Mutational analysis of a nanobody against an Imm33-like protein

An aspartate, with a phenylalanine and a tryptophan close by in the sequence, marked the site on the target, an Imm33-like domain-containing protein from Gammaproteobacteria. All structures and binding outcomes below were computed from models of the complex, not measured.

Target sequence: MTKEQILLCEKYSTEYYGIDFDQKVGIALQTLESEPLHALRHVDEKGTSGWFIWGGEFKDDSEFFQSLCGVHLHKYCPHILKYLALKPGYRIMIDRKGFEDIWFDNELIS

Starting nanobody: EVQLVESGGGLVQAGGSLRLSCAASGSIFSNKRMGWYRQAPGKQRVVVASINYIGITRYSNSVKGRFTISRDNAKNTVYLQMNSLKPEDTAVYYCWLFLSAFLLYWGQGTQVTVSS

Structure prediction before any mutation:
């Protein structure tokens, strides 16, 4: 639990819903230099956090996302870490120019 | 099929204004989050603004206070009012929407050129 994660959950008036260090995210590692950076959280399941993270354009390809343990995220995508305590249903769209859009999408948890 | 058509670009002197429009075809865009990207020559595209279905807006820091995004759900149209334009605002401007959780769709773009 980090101070940035707590402040973000308070800003959006939602509960803190972290990930365990051994839970996995889906991440398109080859895309992370492309903008905007996207993330969304489906309902978590055993072993998975529900998070999917990518940059730029999504490609509907079975190998688009790789599985990564959350403990390794800081090496690949440190910018996303502060958002990862948002509960299932949240979506993020950010870039390096100060754009930040965070919203709840009920279709992710239906 | 969904189509997004941007218009309203052009050549303008620094300090000037332009209003971009994005007409969306299809029956259900009133409940979609929409926005604008821009892409300058040789650079990655960057988000300019977004607007949700009830009119809540977000802006990049570079355009806050100068640009205003708005929508008219009855016309399936999103607008970008650009004031106090600077040469660094020169780019192709694309409007976008999410078709699904992962799929972001955008149009062909409209060129904005701001001369000094």
């Amino acid at each position: 639990m980090t101070k940035e994660q707590i402040l973000l959950c308070e800003k959006y008036s939602t509960e803190y819903y972290g990930i365990d260090f051994d839970q996995k995210v889906g991440i398109a590692l080859q895309t992370l230099e492309s903008e905007p950076l996207h993330a969304l959280r489906h309902v978590d399941e055993k072993g998975t956090s529900g998070w999917f993270i990518w940059g730029g354009e999504f490609k509907d390809d079975s190998e688009f996302f790789q599985s990564l343990c959350g403990v390794h995220l800081h090496k690949y995508c440190p910018h996303i870490l502060k958002y990862l305590a948002l509960k299932p249903g949240y979506r993020i769209m950010i870039d390096r120019k100060g754009f930040e859009d965070i919203w709840f999408d009920n279709e992710l948890i239906s | 099929e969904v189509q997004l058509v941007e218009s309203g670009g052009g050549l303008v002197q620094a300090g000037g204004s332009l209003r971009l429009s994005c007409a969306a075809s299809g029956s259900i865009f009133s409940n979609k989050r929409m926005g604008w990207y821009r892409q300058a020559p040789g650079k990655q595209r960057v988000v300019v603004a977004s607007i949700n279905y009830i009119g809540i807006t977000r802006y990049s820091n570079s355009v806050k206070g100068r640009f205003t995004i708005s929508r008219d759900n009855a016309k399936n149209t999103v607008y970008l009012q650009m004031n106090s334009l600077k040469p660094e605002d020169t780019a192709v401007y694309y409007c976008w929407l999410f078709l699904s959780a992962f799929l972001l769709y955008w149009g062909q773009g409209t060129q904005v050129t701001v001369s000094s």

Numbering was sequential along each chain rather than by an antibody scheme. The aspartate, target D101, met binder R33, S50 and R58. The binder's CDR3 lay against a largely aromatic target surface, while framework Y37 and V47 rested on target P36. Each trial mutated the best binder so far, called the parent.

Trial 1. S50R, S100K and A101F were introduced together. In CDR2, S50 had packed against target F99 and hydrogen-bonded to D101. In CDR3, S100 had grazed target R91, to which A101 made a backbone hydrogen bond. Computed binding fell sharply, and no reliable pose emerged. Crowding by larger side chains was plausible, but no single mutation could be blamed.

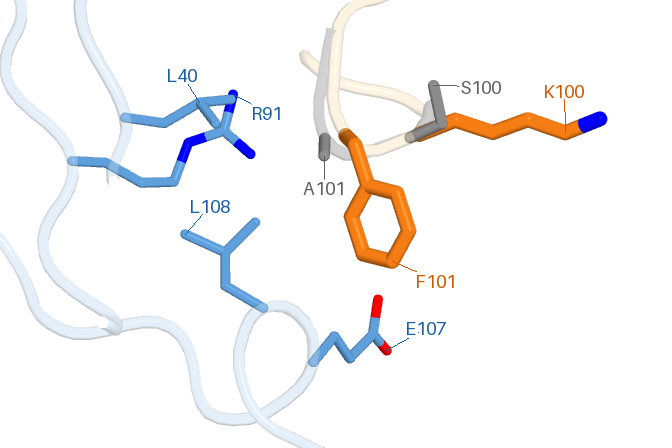
A101F and S100K near target L40, R91, E107 and L108, with old side chains gray, new ones orange and target residues blue. Only one of the repeated predictions is pictured each time, with dashes for its possible hydrogen bonds; some don't hold up in repeat predictions, and the text doesn't count them.

Trial 2. Y59T shortened a CDR2 residue that had only brushed target G98 and F99. The mutation was predicted to be neutral and was not kept. Threonine still skimmed F99, suggesting that the ring had contributed little.

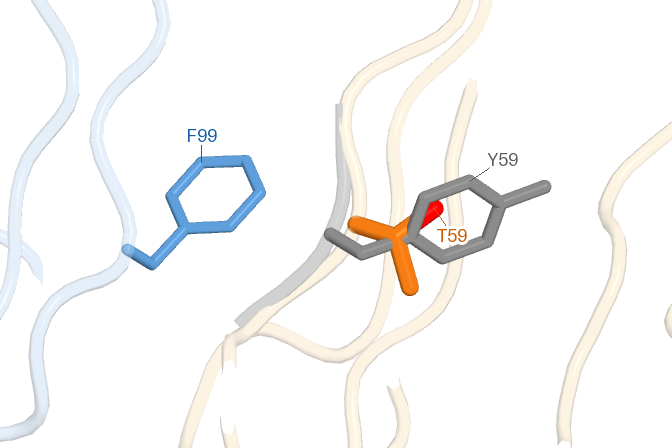
Y59T beside target F99.

Trial 3. F102Y added a hydroxyl to the CDR3 ring lying against target L40, F52, W54, F58 and F65. Computed binding went up, and this design became the parent. Tyrosine preserved that packing and hydrogen-bonded to target H42, although binder F98 lost contact with target R91. The hydroxyl probably helped by finding a polar partner at the edge of a hydrophobic pocket.

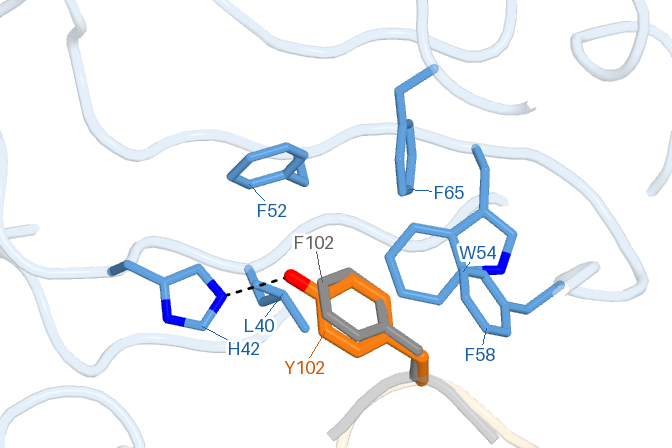
F102Y among target L40, H42, F52, W54, F58 and F65.

Trial 4. R33Q, Y59W and F98W were combined. R33, in CDR1, had formed a salt bridge with target D101 and packed against W103. Binder Y59 had grazed target F99, and F98, in CDR3, had contacted target H38, M93 and W103. Predicted affinity was essentially unchanged, so the parent stayed. Q33 hydrogen-bonded to D101, W59 remained peripheral, and W98 additionally reached target W54. The extra packing may have offset the lost salt bridge.

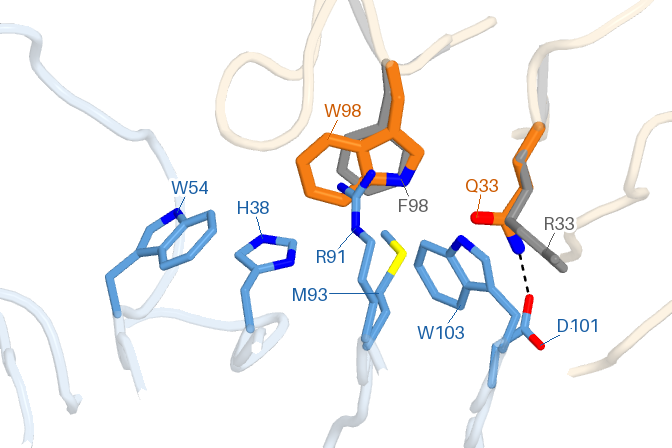
F98W and R33Q with target H38, W54, R91, M93, D101 and W103.

Trial 5. Y102A removed the ring that occupied the aromatic pocket and bonded to target H42. This was predicted to be strongly deleterious. Alanine touched only target W54 and F58, and the emptied pocket was the likely cause.

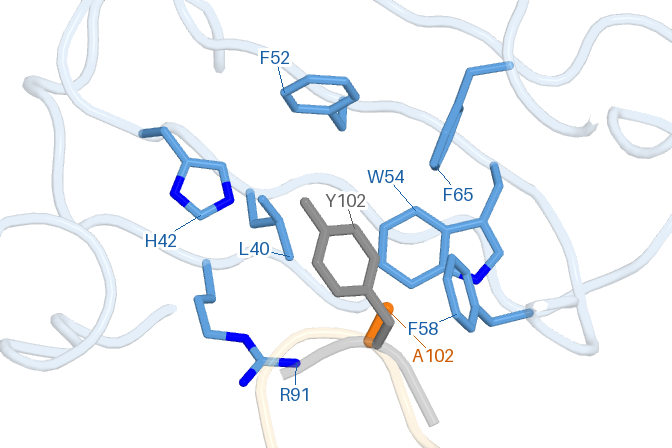
Y102A with target L40, H42, F52, W54, F58, F65 and R91.

Trial 6. S50D replaced the serine that contacted target F99 and hydrogen-bonded to D101. The mutation was expected to reduce affinity and was dropped. D50 held no stable contact, and binder Y37 came off target P36. Repulsion between the new carboxylate and D101 offered a reasonable explanation.

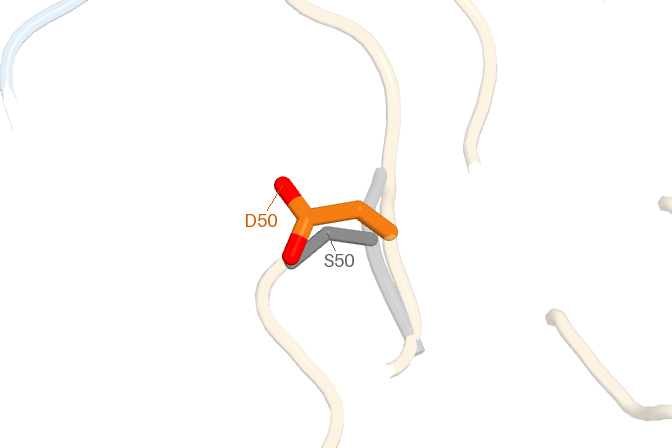
S50D, with the old binder laid onto the new pose and no target residue close enough to draw.

Trial 7. R33Y exchanged the arginine on target D101 and W103 for an aromatic residue. Computed binding dropped steeply. Y33 hydrogen-bonded to D101 and still met W103, but the salt bridge was gone and binder Y37 lost target M93. Since glutamine had been tolerated in trial 4, albeit in combination, the bulky ring may have mattered more than the missing charge.

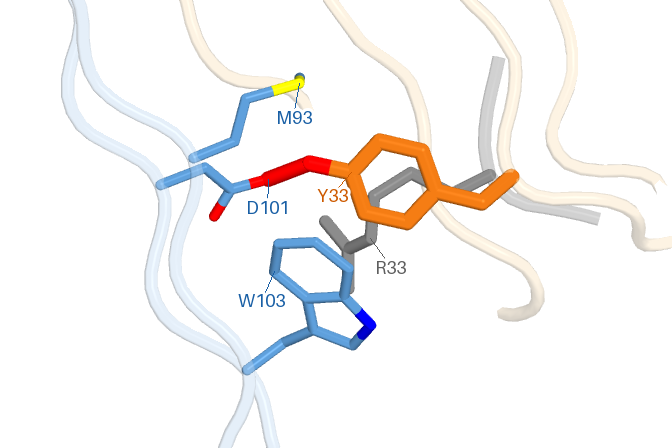
R33Y near target M93, D101 and W103.

Trial 8. R33Y was joined by F98S and S100F. The original residues had engaged target D101 and W103 (R33), packed against H38, M93 and W103 (F98), and grazed R91 (S100). A large loss of affinity was predicted, and the complex could not be modelled with confidence. R33Y alone had been damaging, so the effects of the other mutations remained unresolved.

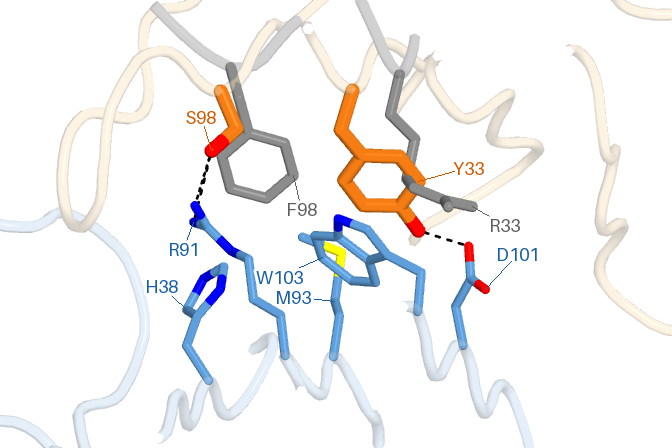
R33Y and F98S with target H38, R91, M93, D101 and W103.

Trial 9. S100Y enlarged a CDR3 residue in marginal contact with target R91. Computed binding went down. Tyrosine touched R91 just as lightly, and the contacts did not explain the decline.

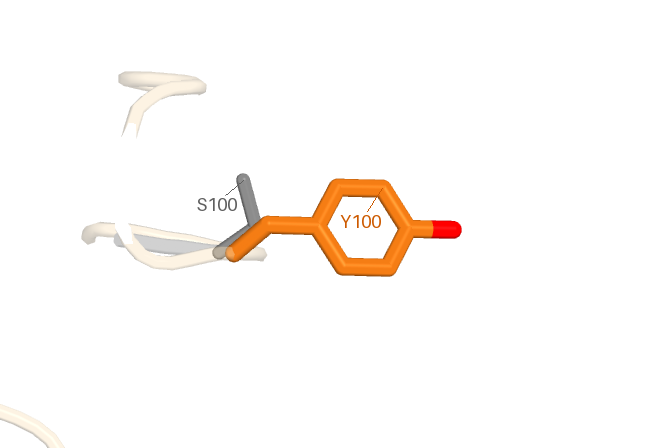
S100Y, with no target residue close enough to draw.

Trial 10. R58S, F98S and A101G each trimmed a side chain. In the parent, R58 packed against target F99 and formed a salt bridge with D101, F98 lay on target H38, M93 and W103, and the A101 backbone bonded to target R91. The set was predicted to be highly deleterious and gave no dependable pose. Losing packing in both CDR2 and CDR3 may have been too costly.

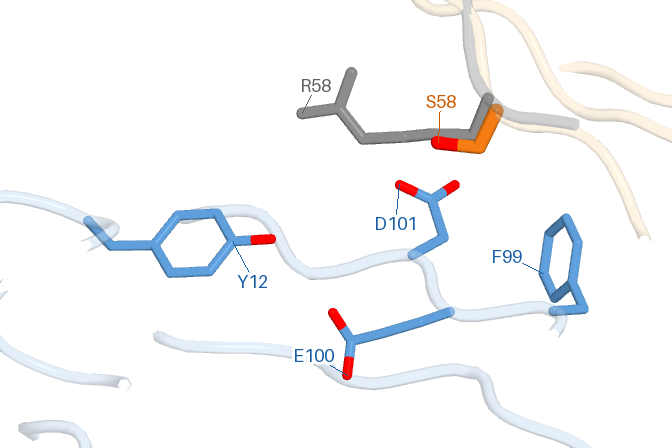
R58S near target Y12, F99, E100 and D101.

Trial 11. R58A, Y102E and L104I altered the arginine paired with target D101, the pocket tyrosine, and a CDR3 leucine that skimmed target H38 and M93. Predicted affinity declined markedly, and the binder's placement became uncertain. A carboxylate would be expected to suit the hydrophobic pocket poorly, though Y102E was not tested alone.

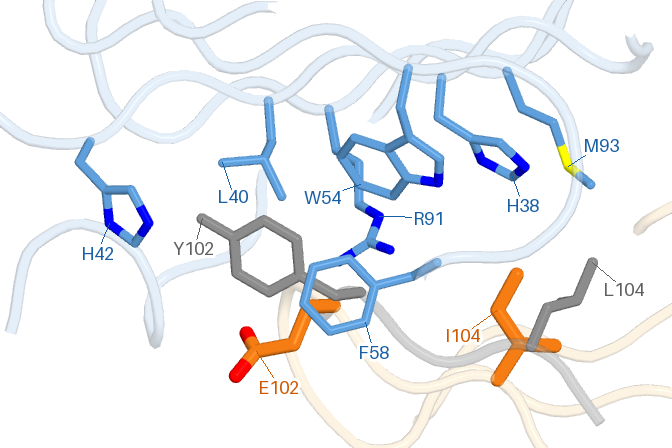
Y102E and L104I with target H38, L40, H42, W54, F58, R91 and M93.

Trial 12. R33S, Y102H and L103M were tested next. R33 had contacted target D101 and W103, Y102 had filled the pocket, and L103 had brushed target F58. The combination was expected to reduce affinity greatly and yielded no trustworthy complex. Smaller residues at 33 and 102 possibly weakened both contact regions at once.

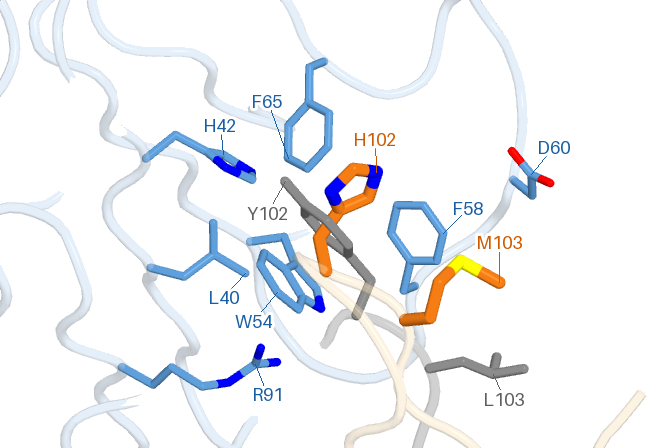
Y102H and L103M with target L40, H42, W54, F58, D60, F65 and R91.

Trial 13. R33H, I56R and R58P replaced both arginines paired with target D101, along with a CDR2 isoleucine that had no stable contact. The set was predicted to be beneficial and became the parent. H33 hydrogen-bonded to D101 and packed against W103, P58 lay on target F99 and D101, and R56 reached target Y12. The salt bridges were thus dispensable in this context. The new contact or a backbone stiffened by proline may have helped, but neither was isolated.

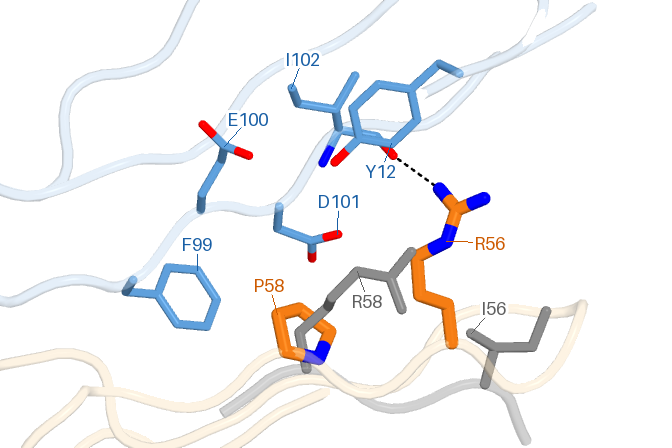
R58P and I56R with target Y12, F99, E100, D101 and I102.

Trial 14. S50D was combined with F98L and L104Y. S50 had bonded to target D101, F98 had packed against target H38 and W103, and L104 had grazed H38 and M93. Computed binding decreased. Y104 hydrogen-bonded to H38, but L98 traded H38 and W103 for R91, and binder V46 lost target K97. D50 sat close to the like-charged D101, consistent with the repulsion inferred in trial 6.

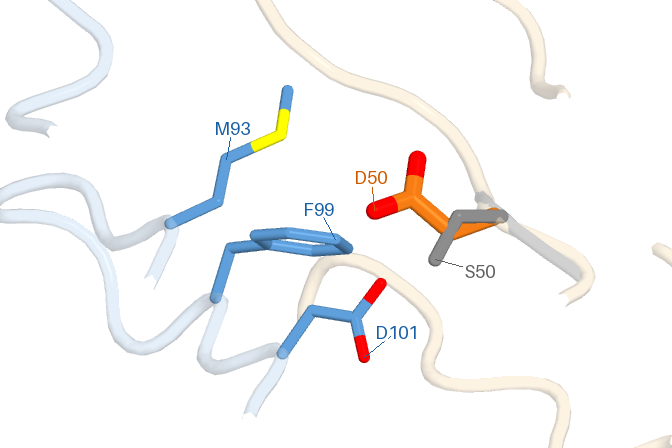
S50D near target M93, F99 and D101.

Trial 15. K32R changed a CDR1 residue with no lasting target contact. It was predicted to be neutral and was not retained. Arginine likewise found no partner, which probably explained the result, although binder F98 regained target R91.

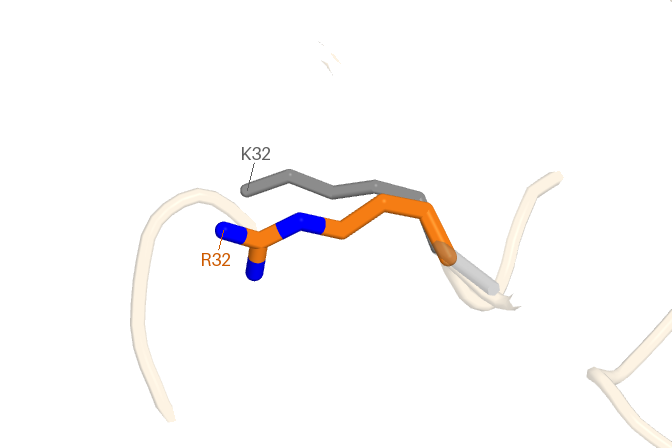
K32R, with no target residue close enough to draw.

Trial 16. Y53F, Y59A and L104Y modified residues that had lightly touched target F104, G98 and F99, and H38 and M93, respectively. Together they were expected to reduce affinity. F53 lost its contact, while A59 and Y104 remained marginal. Elsewhere, binder V46 left target K97 and binder F98 left target H38. Both losses had also accompanied L104Y in trial 14, hinting that the tyrosine shifted the interface.

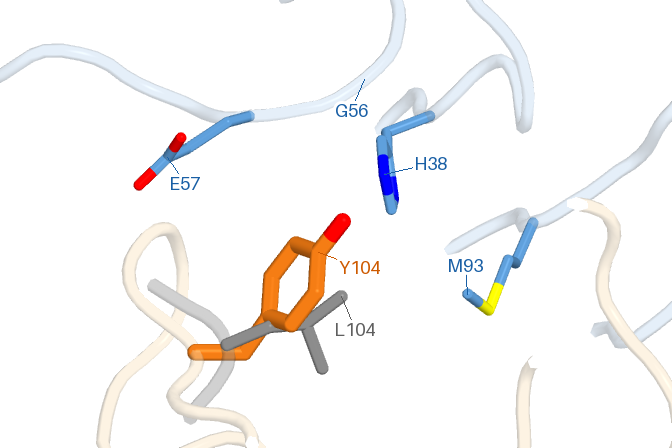
L104Y near target H38, G56, E57 and M93.

Trial 17. I54T, F98W and S100T were applied together. I54, in CDR2, had made no stable contact, F98 had packed against target H38 and W103, and S100 had grazed target R91. Computed binding rose, and the mutations were carried forward. W98 spanned target H38, W54, R91 and W103, while neither threonine added a contact. The broader indole was the likeliest contributor, although F98W was never tested alone.

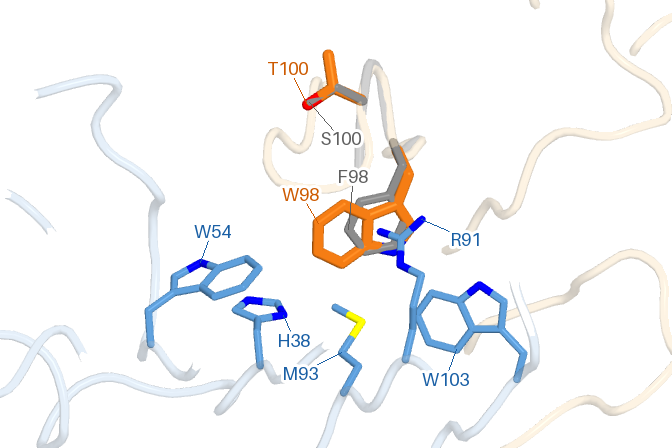
F98W and S100T with target H38, W54, R91, M93 and W103.

Trial 18. A101V enlarged the CDR3 residue whose backbone bonded to target R91. Predicted affinity held level, and the parent was retained. Valine kept the bond and added packing against target L40, R91 and L108. The contacts did not reveal why this brought no gain.

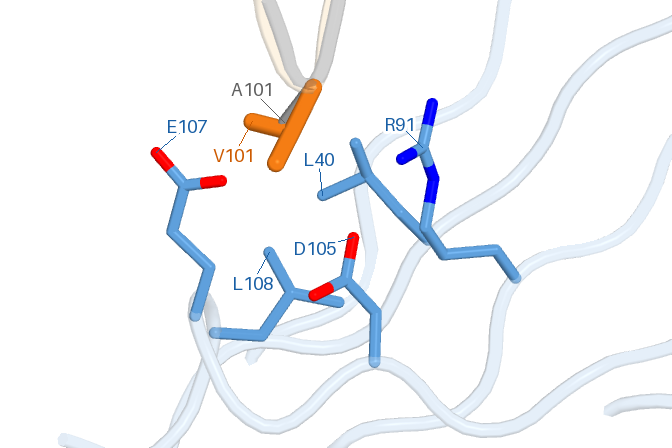
A101V with target L40, R91, D105, E107 and L108.

The best design came from trial 17 and carried R33H, I54T, I56R, R58P, F98W, S100T and F102Y. Its interface was modelled with confidence, and its computed binding was far better than that of the starting nanobody.

Final nanobody: EVQLVESGGGLVQAGGSLRLSCAASGSIFSNKHMGWYRQAPGKQRVVVASINYTGRTPYSNSVKGRFTISRDNAKNTVYLQMNSLKPEDTAVYYCWLWLTAYLLYWGQGTQVTVSS

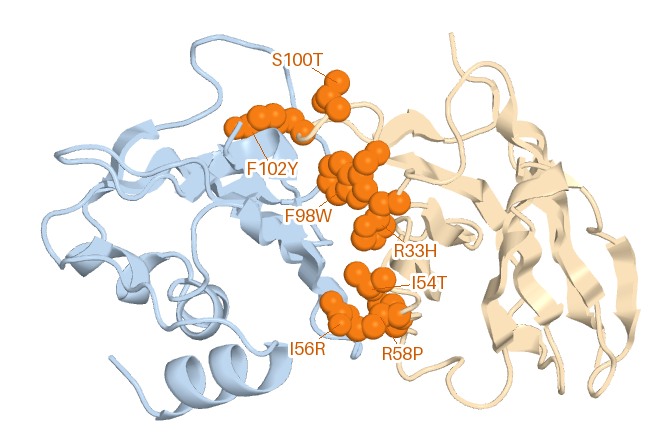
The final complex, with the target pale blue, the binder pale orange and side chains that differ from the start as orange spheres.

Overall, the predictions favored large aromatic residues in CDR3: tyrosine at binder position 102, filling the pocket and bonding to target H42, and, on less direct evidence, tryptophan at 98, across target H38, W54, R91 and W103. Around target D101, they favored compact hydrogen-bonding residues, H33 and S50, with P58 packed alongside and R56 reaching target Y12. The backbone at binder 101 bonded to target R91 with either alanine or valine, and framework Y37, V46 and V47 supplied packing against target P36, M93, K97 and F99. The predictions argued against removing the ring at 102, placing an acid at 50, or putting tyrosine at 33 or 100, and more tentatively against tyrosine at 104 or smaller residues at 98.